The target is a DUF305 domain-containing protein from Stackebrandtia.

Target sequence: MPHSQLSGHTRRAVLWGAGIATLSGCGLVRTDSTPIIDNTGALLPVLRTAADQMAGLQAAIDAGAGHEATLEMLRDDHAAHAEALAKLVGTDPPAGDAVVGDPVVGTLIEQEQAGYDQALEACVAALPEYVVLLGEIAACRASHVDVLGEL

Starting minibinder: MSLARIKAYFKLRERKNPEEVFKKVKEIVEKDGKYGSYVEYDPEKKVLRLDIYKKDVSLKELSEYFAKILKEVL

A model of the two together, with the target as the first chain:
Amino acid sequence: MPHSQLSGHTRRAVLWGAGIATLSGCGLVRTDSTPIIDNTGALLPVLRTAADQMAGLQAAIDAGAGHEATLEMLRDDHAAHAEALAKLVGTDPPAGDAVVGDPVVGTLIEQEQAGYDQALEACVAALPEYVVLLGEIAACRASHVDVLGEL
Amino acid sequence: MSLARIKAYFKLRERKNPEEVFKKVKEIVEKDGKYGSYVEYDPEKKVLRLDIYKKDVSLKELSEYFAKILKEVL
């Protein structure tokens, strides 16, 4: 029924599914989402990785690695994740450190694989408020591994 | 009484065999039978929908199940 399945622009809701963990009758946490900013330390590594992966994809695009439309799509996914996470932690998205390697695509694959492992581990440990976002990030990074592997 | 619910949509992009991810998720939730579920894959948008819910369980329990599904299929 959700027609707007994650139009990420306004909220940058990377949440393609805006998957929302809700407790019917009480509402999700009843808007008691206040501790998110102070207790969001588990999100910081995932946020940092999103920024780094965004920067690495941008560096590959700038270096003329080919496949620009694909790399831009992957970069934009990470940008959306970084924005969503930064909002939850109450910061601006950090500047990422691109890891540049040779071969370029192989390095990107390794980064996405590690990022998938990280996001999945965070999802397993997550408070309910974050579990869907982290799961969506993990799924996205897993998809990126496959996409890059077919280049 | 309360109904806990998780509803998520996953962009699968051009990953290999997105229909296999859909089939695995569907098989897991149907075999478990412990939670209400709805699983759908839209091949045009390449989006997998996973909706799980149950009365009188904590969101923590449901979240752990959600993550377990992802560990098995991703």
């Amino acid at each position: 029924m959700p027609h707007s399945q994650l139009s990420g622009h306004t909220r940058r809701a990377v949440l393609w599914g805006a998957g929302i963990a809700t407790l019917s009758g009480c509402g999700l946490v009843r808007t008691d989402s206040t501790p998110i900013i102070d207790n969001t330390g588990a999100l910081l590594p995932v946020l940092r990785t999103a920024a780094d992966q965004m920067a690495g994809l941008q560096a590959a695009i700038d270096a003329g690695a080919g496949h620009e439309a694909t790399l831009e799509m992957l970069r934009d996914d990470h940008a959306a994740h970084a924005e969503a996470l930064a909002k939850l932690v109450g910061t601006d998205p950090p500047a990422g450190d691109a890891v540049v390697g040779d071969p370029v695509v192989g390095t990107l694959i390794e980064q996405e694989q590690a990022g998938y492992d990280q996001a999945l581990e965070a999802c397993v440990a997550a408070l309910p408020e974050y579990v869907v976002l982290l799961g969506e990030i993990a799924a996205c990074r897993a998809s990126h591994v496959d996409v890059l592997g077919e280049l | 009484m309360s109904l806990a619910r998780i509803k998520a949509y996953f962009k699968l992009r051009e990953r290999k065999n997105p229909e296999e991810v859909f089939k695995k998720v569907k098989e897991i939730v149907e075999k478990d039978g412990k939670y209400g579920s709805y699983v759908e894959y839209d091949p045009e948008k390449k989006v997998l929908r996973l909706d799980i819910y149950k009365k009188d369980v904590s969101l923590k329990e449901l979240s752990e199940y959600f993550a377990k599904i992802l560990k098995e299929v991703l």

All structures and outcomes described here are computed, and none has been measured in an experiment.

## Round 1

The first changes to the binder are K7R + Y9A + K11A + R49L. In its first strand, K7 makes a backbone hydrogen bond with target I20, while Y9 and K11 rest against target G17 and W16. R49, in the third strand, has no stable target contact.

Predicted affinity falls sharply, and the starting design remains the running best. None of the new residues holds the target, the pose shifts, and binder L3 and R5 lose their backbone bonds to target S24 and T22. The changes together seem to peel apart the strand pairing.

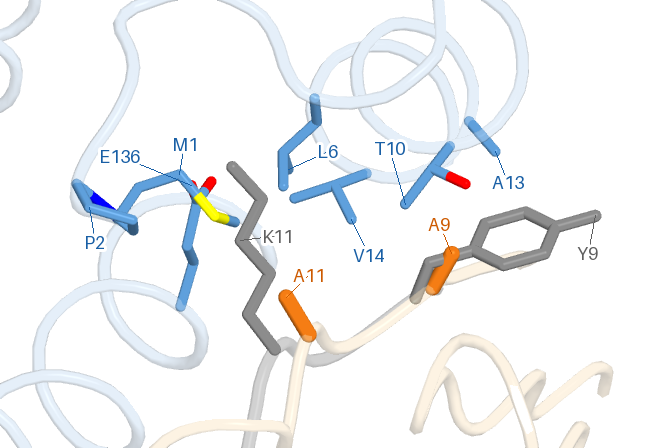
K11A and Y9A near target A13, V14 and E136, with old side chains gray, new ones orange and target residues blue. The close-ups each come from a single predicted structure, whose polar contacts are dashed; the text goes by what most predictions agree on, which may be fewer bonds.

## Round 2

F66W + L74M alters the binder's second helix and tail. F66 lies against target C123, V131 and V132, and L74 against Y116, A138 and A139.

The calculation strongly disfavors the pair and finds no reliable pose. Both replacements are hydrophobic, so shape may be the problem.

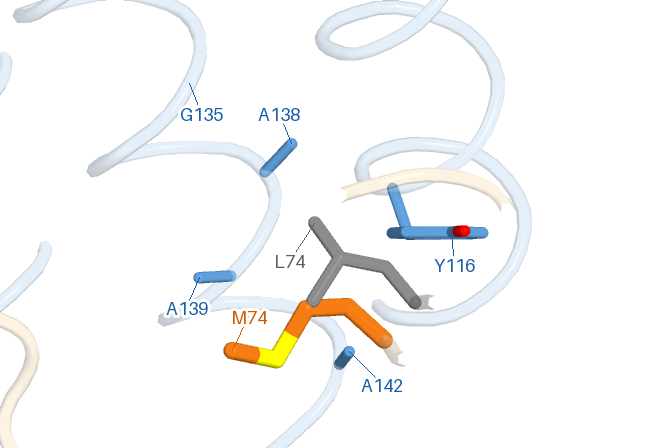
L74M beside target Y116, A138 and A139.

## Round 3

Next comes F10L + S63W. Binder F10 covers target G135, E136 and A139, and S63, in the second helix, touches target V131.

Predicted affinity falls steeply. The binder has no convincing placement, perhaps because leucine covers less surface, tryptophan needs too much room, or both.

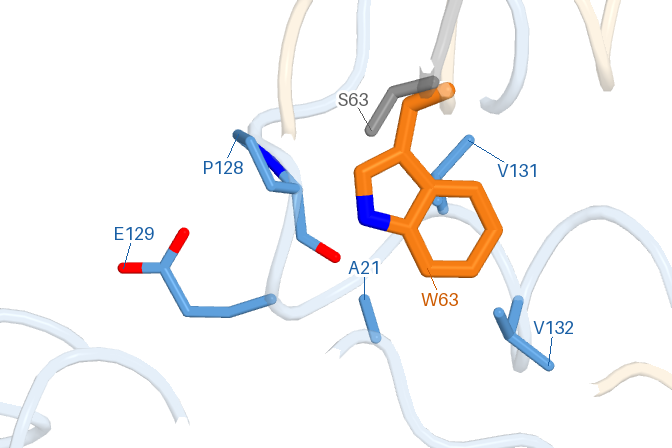
S63W near target P128 and V131, with the variant overlaid on the earlier pose.

## Round 4

F10Y adds a hydroxyl to the binder ring that lies over target G135, E136 and A139.

Predicted affinity rises, and this becomes the running best. Y10 stays against G135 and E136 and forms a hydrogen bond to the backbone of target V132. The pose shifts, bringing binder A8 onto V132 and E14 onto target V147, although K7 loses its backbone bond. Glycine leaves room for a ring on a helix surface, and the hydroxyl probably anchors it there.

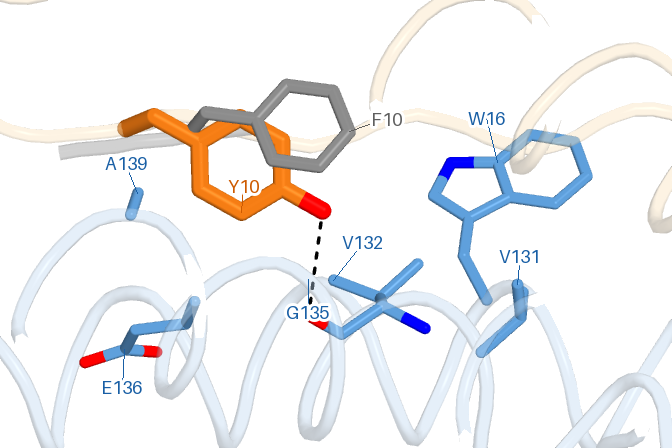
F10Y with target V132, G135, E136 and A139.

## Round 5

This round tries A4V + R5Y + R15K + K60L. Binder A4 makes no lasting contact, R5 grazes target I20, and K60 grazes P128. R15, in a loop, lies along target A142 and S143 and forms a salt bridge with D146.

The set is disfavored by the calculation and dropped. In a shifted pose, Y5 hydrogen-bonds to target T22 and L60 meets P128, but K15 retains only S143. Losing the salt bridge may outweigh those gains.

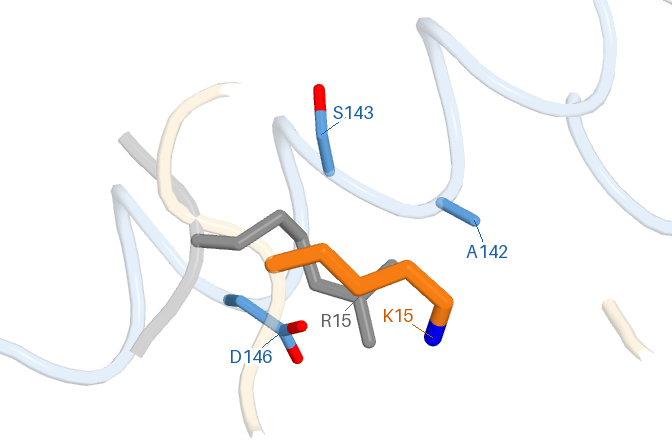
R15K beside target A142, S143 and D146.

## Round 6

In K60R + L74I, binder K60 starts with only a light touch on target P128. L74 contacts target A139 and hydrogen-bonds through its backbone to Y116.

Predicted affinity falls a long way, with no dependable pose. Isoleucine branches closer to the backbone than leucine and may fit poorly, but the arginine could also be responsible.

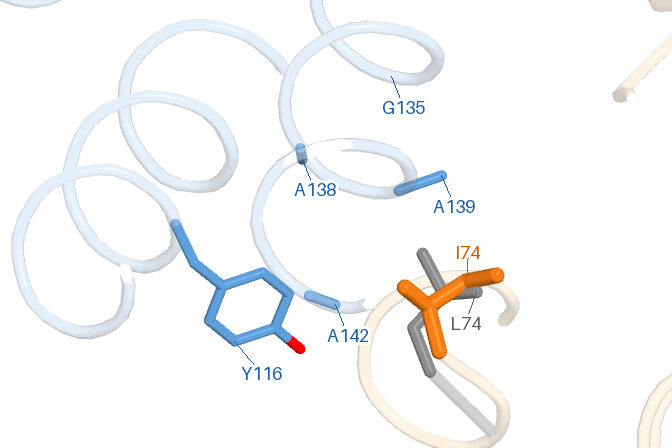
L74I among target Y116, A138 and A139.

## Round 7

The changes are A4P + K16E + L59Q + S63R. Binder A4 is clear of the target, while K16 forms a salt bridge with target E150 and a backbone hydrogen bond to D146. L59 contacts target A21 and P128, and S63 contacts P128 and V131.

The calculation strongly disfavors this variant and cannot place it reliably. Several causes are plausible: proline disrupts strands, E16 brings a negative charge toward acidic residues, and Q59 gives up a hydrophobic side chain.

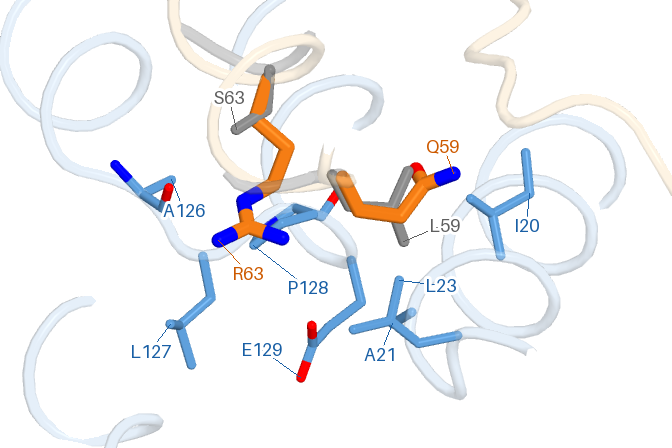
L59Q and S63R near target A21 and P128, with the variant overlaid on the earlier pose.

## Round 8

L3W enlarges a residue early in the binder's first strand that currently has no stable target contact.

Predicted affinity is essentially unchanged, so the running best keeps L3. The pose shifts, but tryptophan finds no partner either, suggesting that extra bulk has little to offer here.

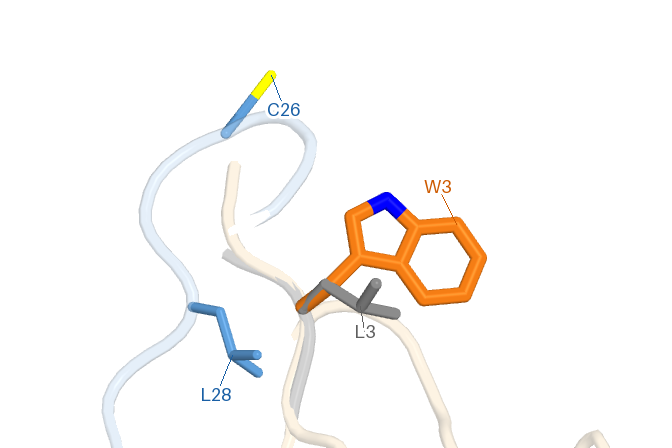
L3W near target C26 and L28, with the old binder overlaid on the new pose.

## Round 9

R5Y + Y9L + K16N + L59I comes next. Binder R5 brushes target I20, and Y9 now has no lasting contact. K16 engages target D146 and E150, while L59 sits against A21 and P128.

There is a large fall in predicted affinity, and the pose is uncertain. Asparagine cannot form a salt bridge with E150, which may be one of several costs.

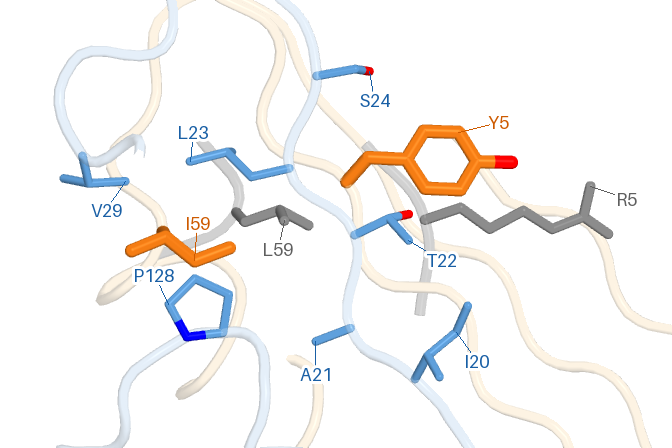
L59I and R5Y near target A21, T22 and P128.

## Round 10

Y9K + E14R makes the binder more positive. Its Y9 is away from the target, and its E14 touches target V147.

The calculation favors the pair, which joins the running best. The pose shifts, K9 just reaches target A18, and R14 spans target M73 and V147. Arginine's long chain can cover hydrophobic surface, and its charge may suit the nearby target D77. Neither change is tested alone, so the credit is shared.

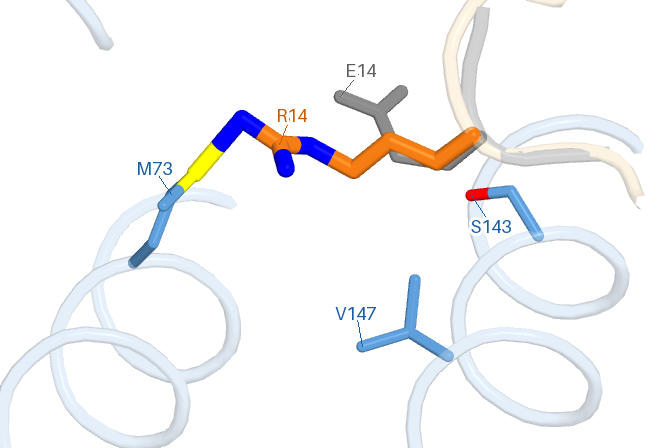
E14R with target M73, S143 and V147, the old binder overlaid on the new pose.

## Round 11

This round combines R5S + K7E + I52L + S63Q. Binder R5 and I52, the latter in the third strand, have no stable target contacts. K7 skims target V132, and S63 touches P128 and V131.

Predicted affinity rises, and all four changes enter the running best. As the pose shifts, S5 and E7 pair through their backbones with target T22 and I20, and S5 makes a further hydrogen bond to T22. Q63 keeps the contacts of serine and hydrogen-bonds to the backbone of target C123 and A126, while L52 stays off the interface.

Binder I6 also gains target V131, and K60 bonds to the backbone of V124, though K71 loses a salt bridge with target E121. Restored strand pairing and glutamine's reach could both explain the gain.

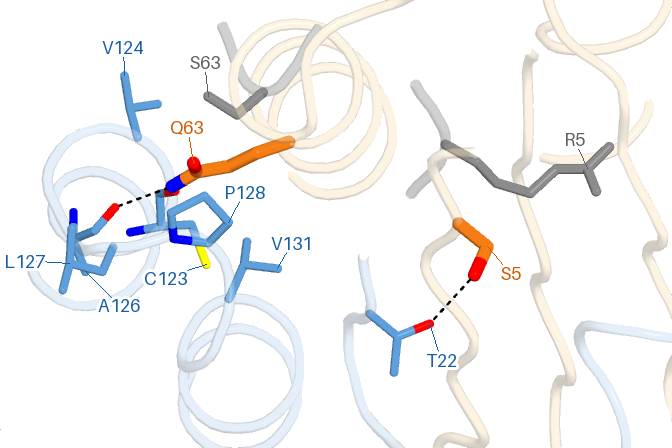
S63Q and R5S with target T22, C123, A126, P128 and V131.

## Round 12

The binder now receives I6Y + K9Y + L59R + Q63Y. I6 contacts target V131, K9 pairs with the backbone of target A18, and L59 lies on T22 and P128. Q63 bonds to target C123 and A126.

These changes are heavily disfavored by the calculation, and no clear pose emerges. Larger side chains at 6, 59 and 63 may crowd the surface around target P128 and V131.

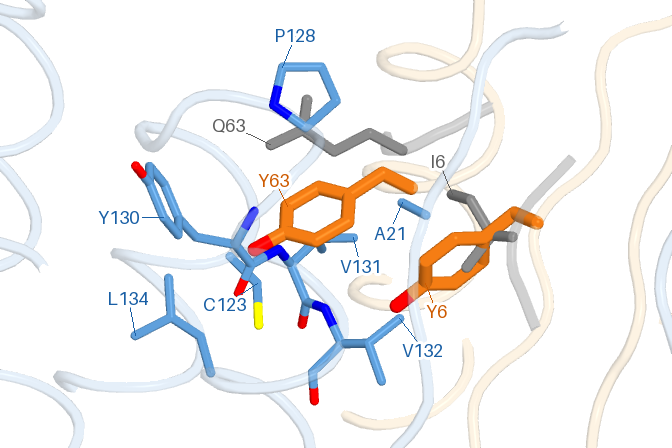
Q63Y and I6Y near target C123, P128 and V131, with the variant overlaid on the earlier pose.

## Round 13

E7D shortens a binder residue whose backbone hydrogen-bonds to target I20.

Predicted affinity holds about level, and E7 stays. D7 makes the same bond, as might be expected of a contact that does not use the side chain.

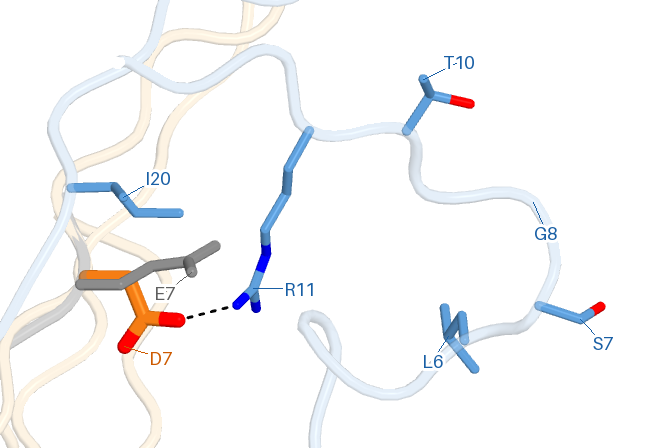
E7D near target R11 and I20.

## Round 14

In K9E + R14M + R49L + L74E, binder K9 pairs with target A18, and R49 has no target partner. R14 covers target M73 and V147 and by now has a salt bridge with D77. L74 nestles against target Y116, A138 and A139.

Predicted affinity falls sharply, leaving no trustworthy pose. Methionine cannot keep the salt bridge, and glutamate brings charge to a hydrophobic patch, so either could be costly.

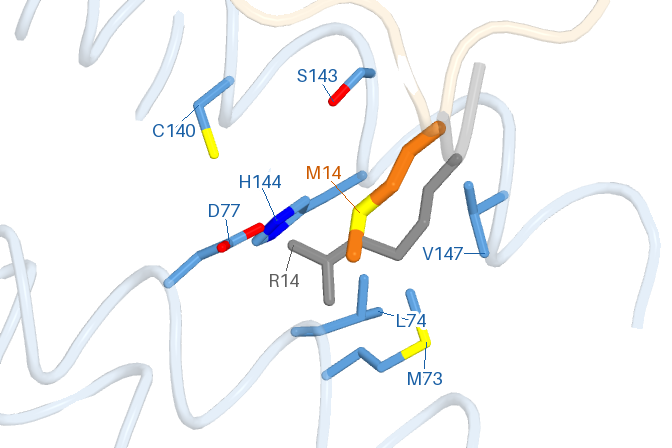
R14M among target M73, D77 and V147.

## Round 15

Q63W replaces the binder glutamine that bonds to the backbone of target C123 and A126 and touches P128 and V131.

The calculation strongly disfavors it and gives no secure placement. Serine and glutamine are both accommodated here, whereas every variant with tryptophan, tyrosine or arginine loses its pose. The site probably has limited room.

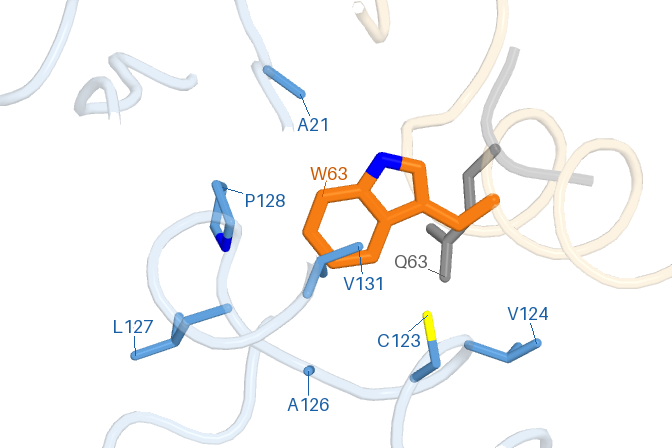
Q63W beside target C123, A126, P128 and V131.

## Round 16

F66Y adds a hydroxyl to the binder ring resting on target V131.

Predicted affinity falls steeply. Y66 only grazes V131, binder Y10 loses its hydrogen bond to target V132, and L74 leaves target A138. Unlike at position 10, the hydroxyl finds no partner on the target, and its bulk and polarity seem to disturb the surrounding fit.

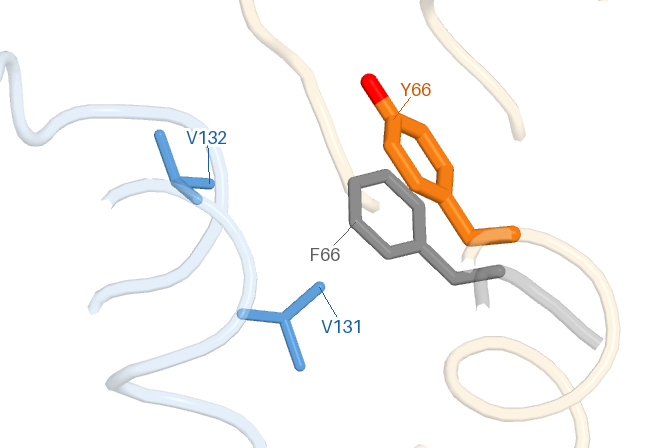
F66Y next to target V131 and V132.

## Round 17

A8S + Y10H + R14H + L74S alters four interface residues. Binder A8 touches target V132, and Y10 bonds to that residue while covering G135 and E136. R14 engages target M73, D77 and V147, and L74 meets Y116, A138 and A139.

The variant is strongly disfavored by the calculation, with no reliable pose. The histidines have less reach and the serines are more polar, so several contacts may weaken at once.

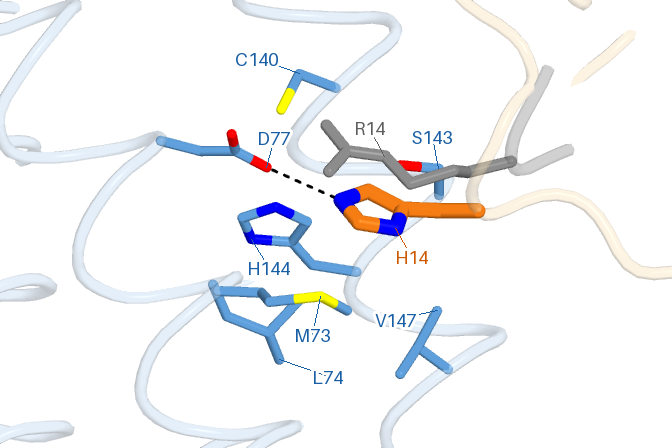
R14H with target M73, D77 and V147.

## Round 18

A67F enlarges a residue of the binder's second helix that sits against target C123.

A large fall in predicted affinity follows, and the pose becomes uncertain. The helices probably approach too closely here to admit a ring.

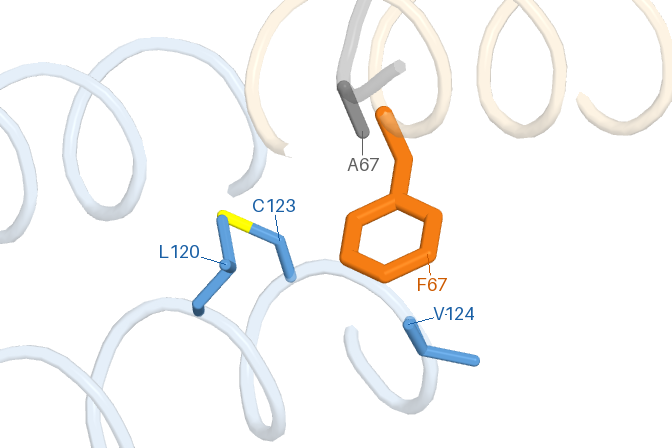
A67F beside target L120, C123 and V124.

## Round 19

I6R changes the binder strand residue that leans on target V131.

Predicted affinity falls sharply, and the binder has no clear placement. A long, charged side chain probably fits badly in this hydrophobic spot, and the earlier variant with tyrosine is also consistent with tight space.

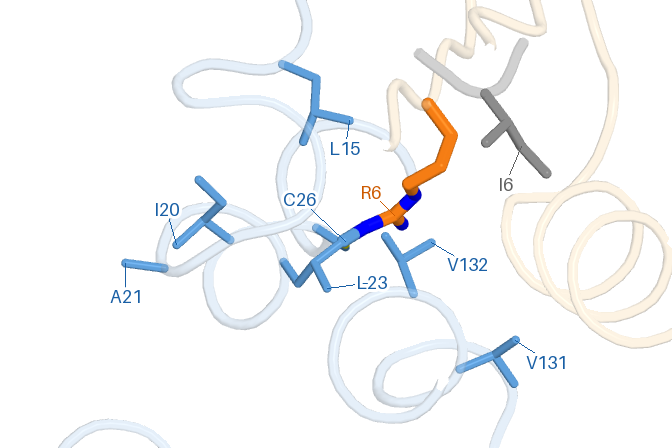
I6R near target A21, V131 and V132.

## The final design and its target

The best design overall comes from round 11 and carries R5S + K7E + Y9K + F10Y + E14R + I52L + S63Q. Its predicted affinity is far above that of the start, and its interface is modelled with confidence.

Final minibinder: MSLASIEAKYKLRRRKNPEEVFKKVKEIVEKDGKYGSYVEYDPEKKVLRLDLYKKDVSLKELQEYFAKILKEVL

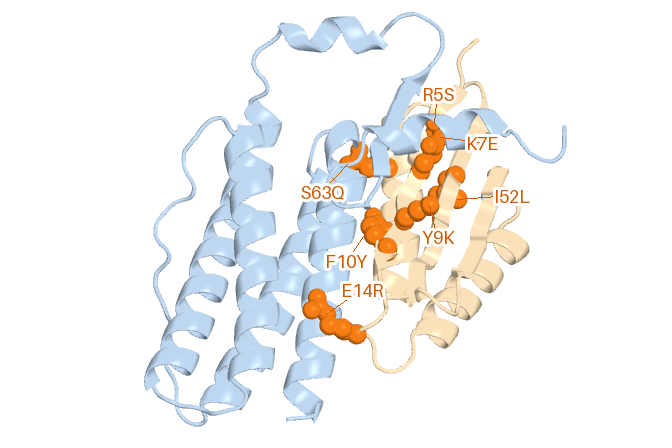
The whole final complex, with the target pale blue, the binder pale orange and side chains that differ from the start as orange spheres.

The predictions favor a first strand in which binder positions 3, 5, 7 and 9 pair with the backbone of target S24, T22, I20 and A18. Side chains at 3 and 7 have some latitude. Between these positions, hydrophobic I6 and A8 meet target V131 and V132. Tyrosine is favored over phenylalanine at 10, where it lies over target G135 and bonds to V132.

In the following loop, the calculation favors long, positive side chains, with binder R14, R15 and K16 facing target D77, D146 and E150. On the second helix it favors glutamine at 63 to reach the target backbone, phenylalanine at 66 and a small residue at 67. Binder L59 and L74 cover hydrophobic patches at target P128 and Y116. The support for these leucines and for the individual loop residues is less direct, since they change only in combinations.

Designs fare worst in the predictions when they put charge at binder position 6, bulky rings at 63 or 67, or a hydroxyl on the ring at 66. Combinations that break the strand pairing or remove the loop's positive charges are also disfavored.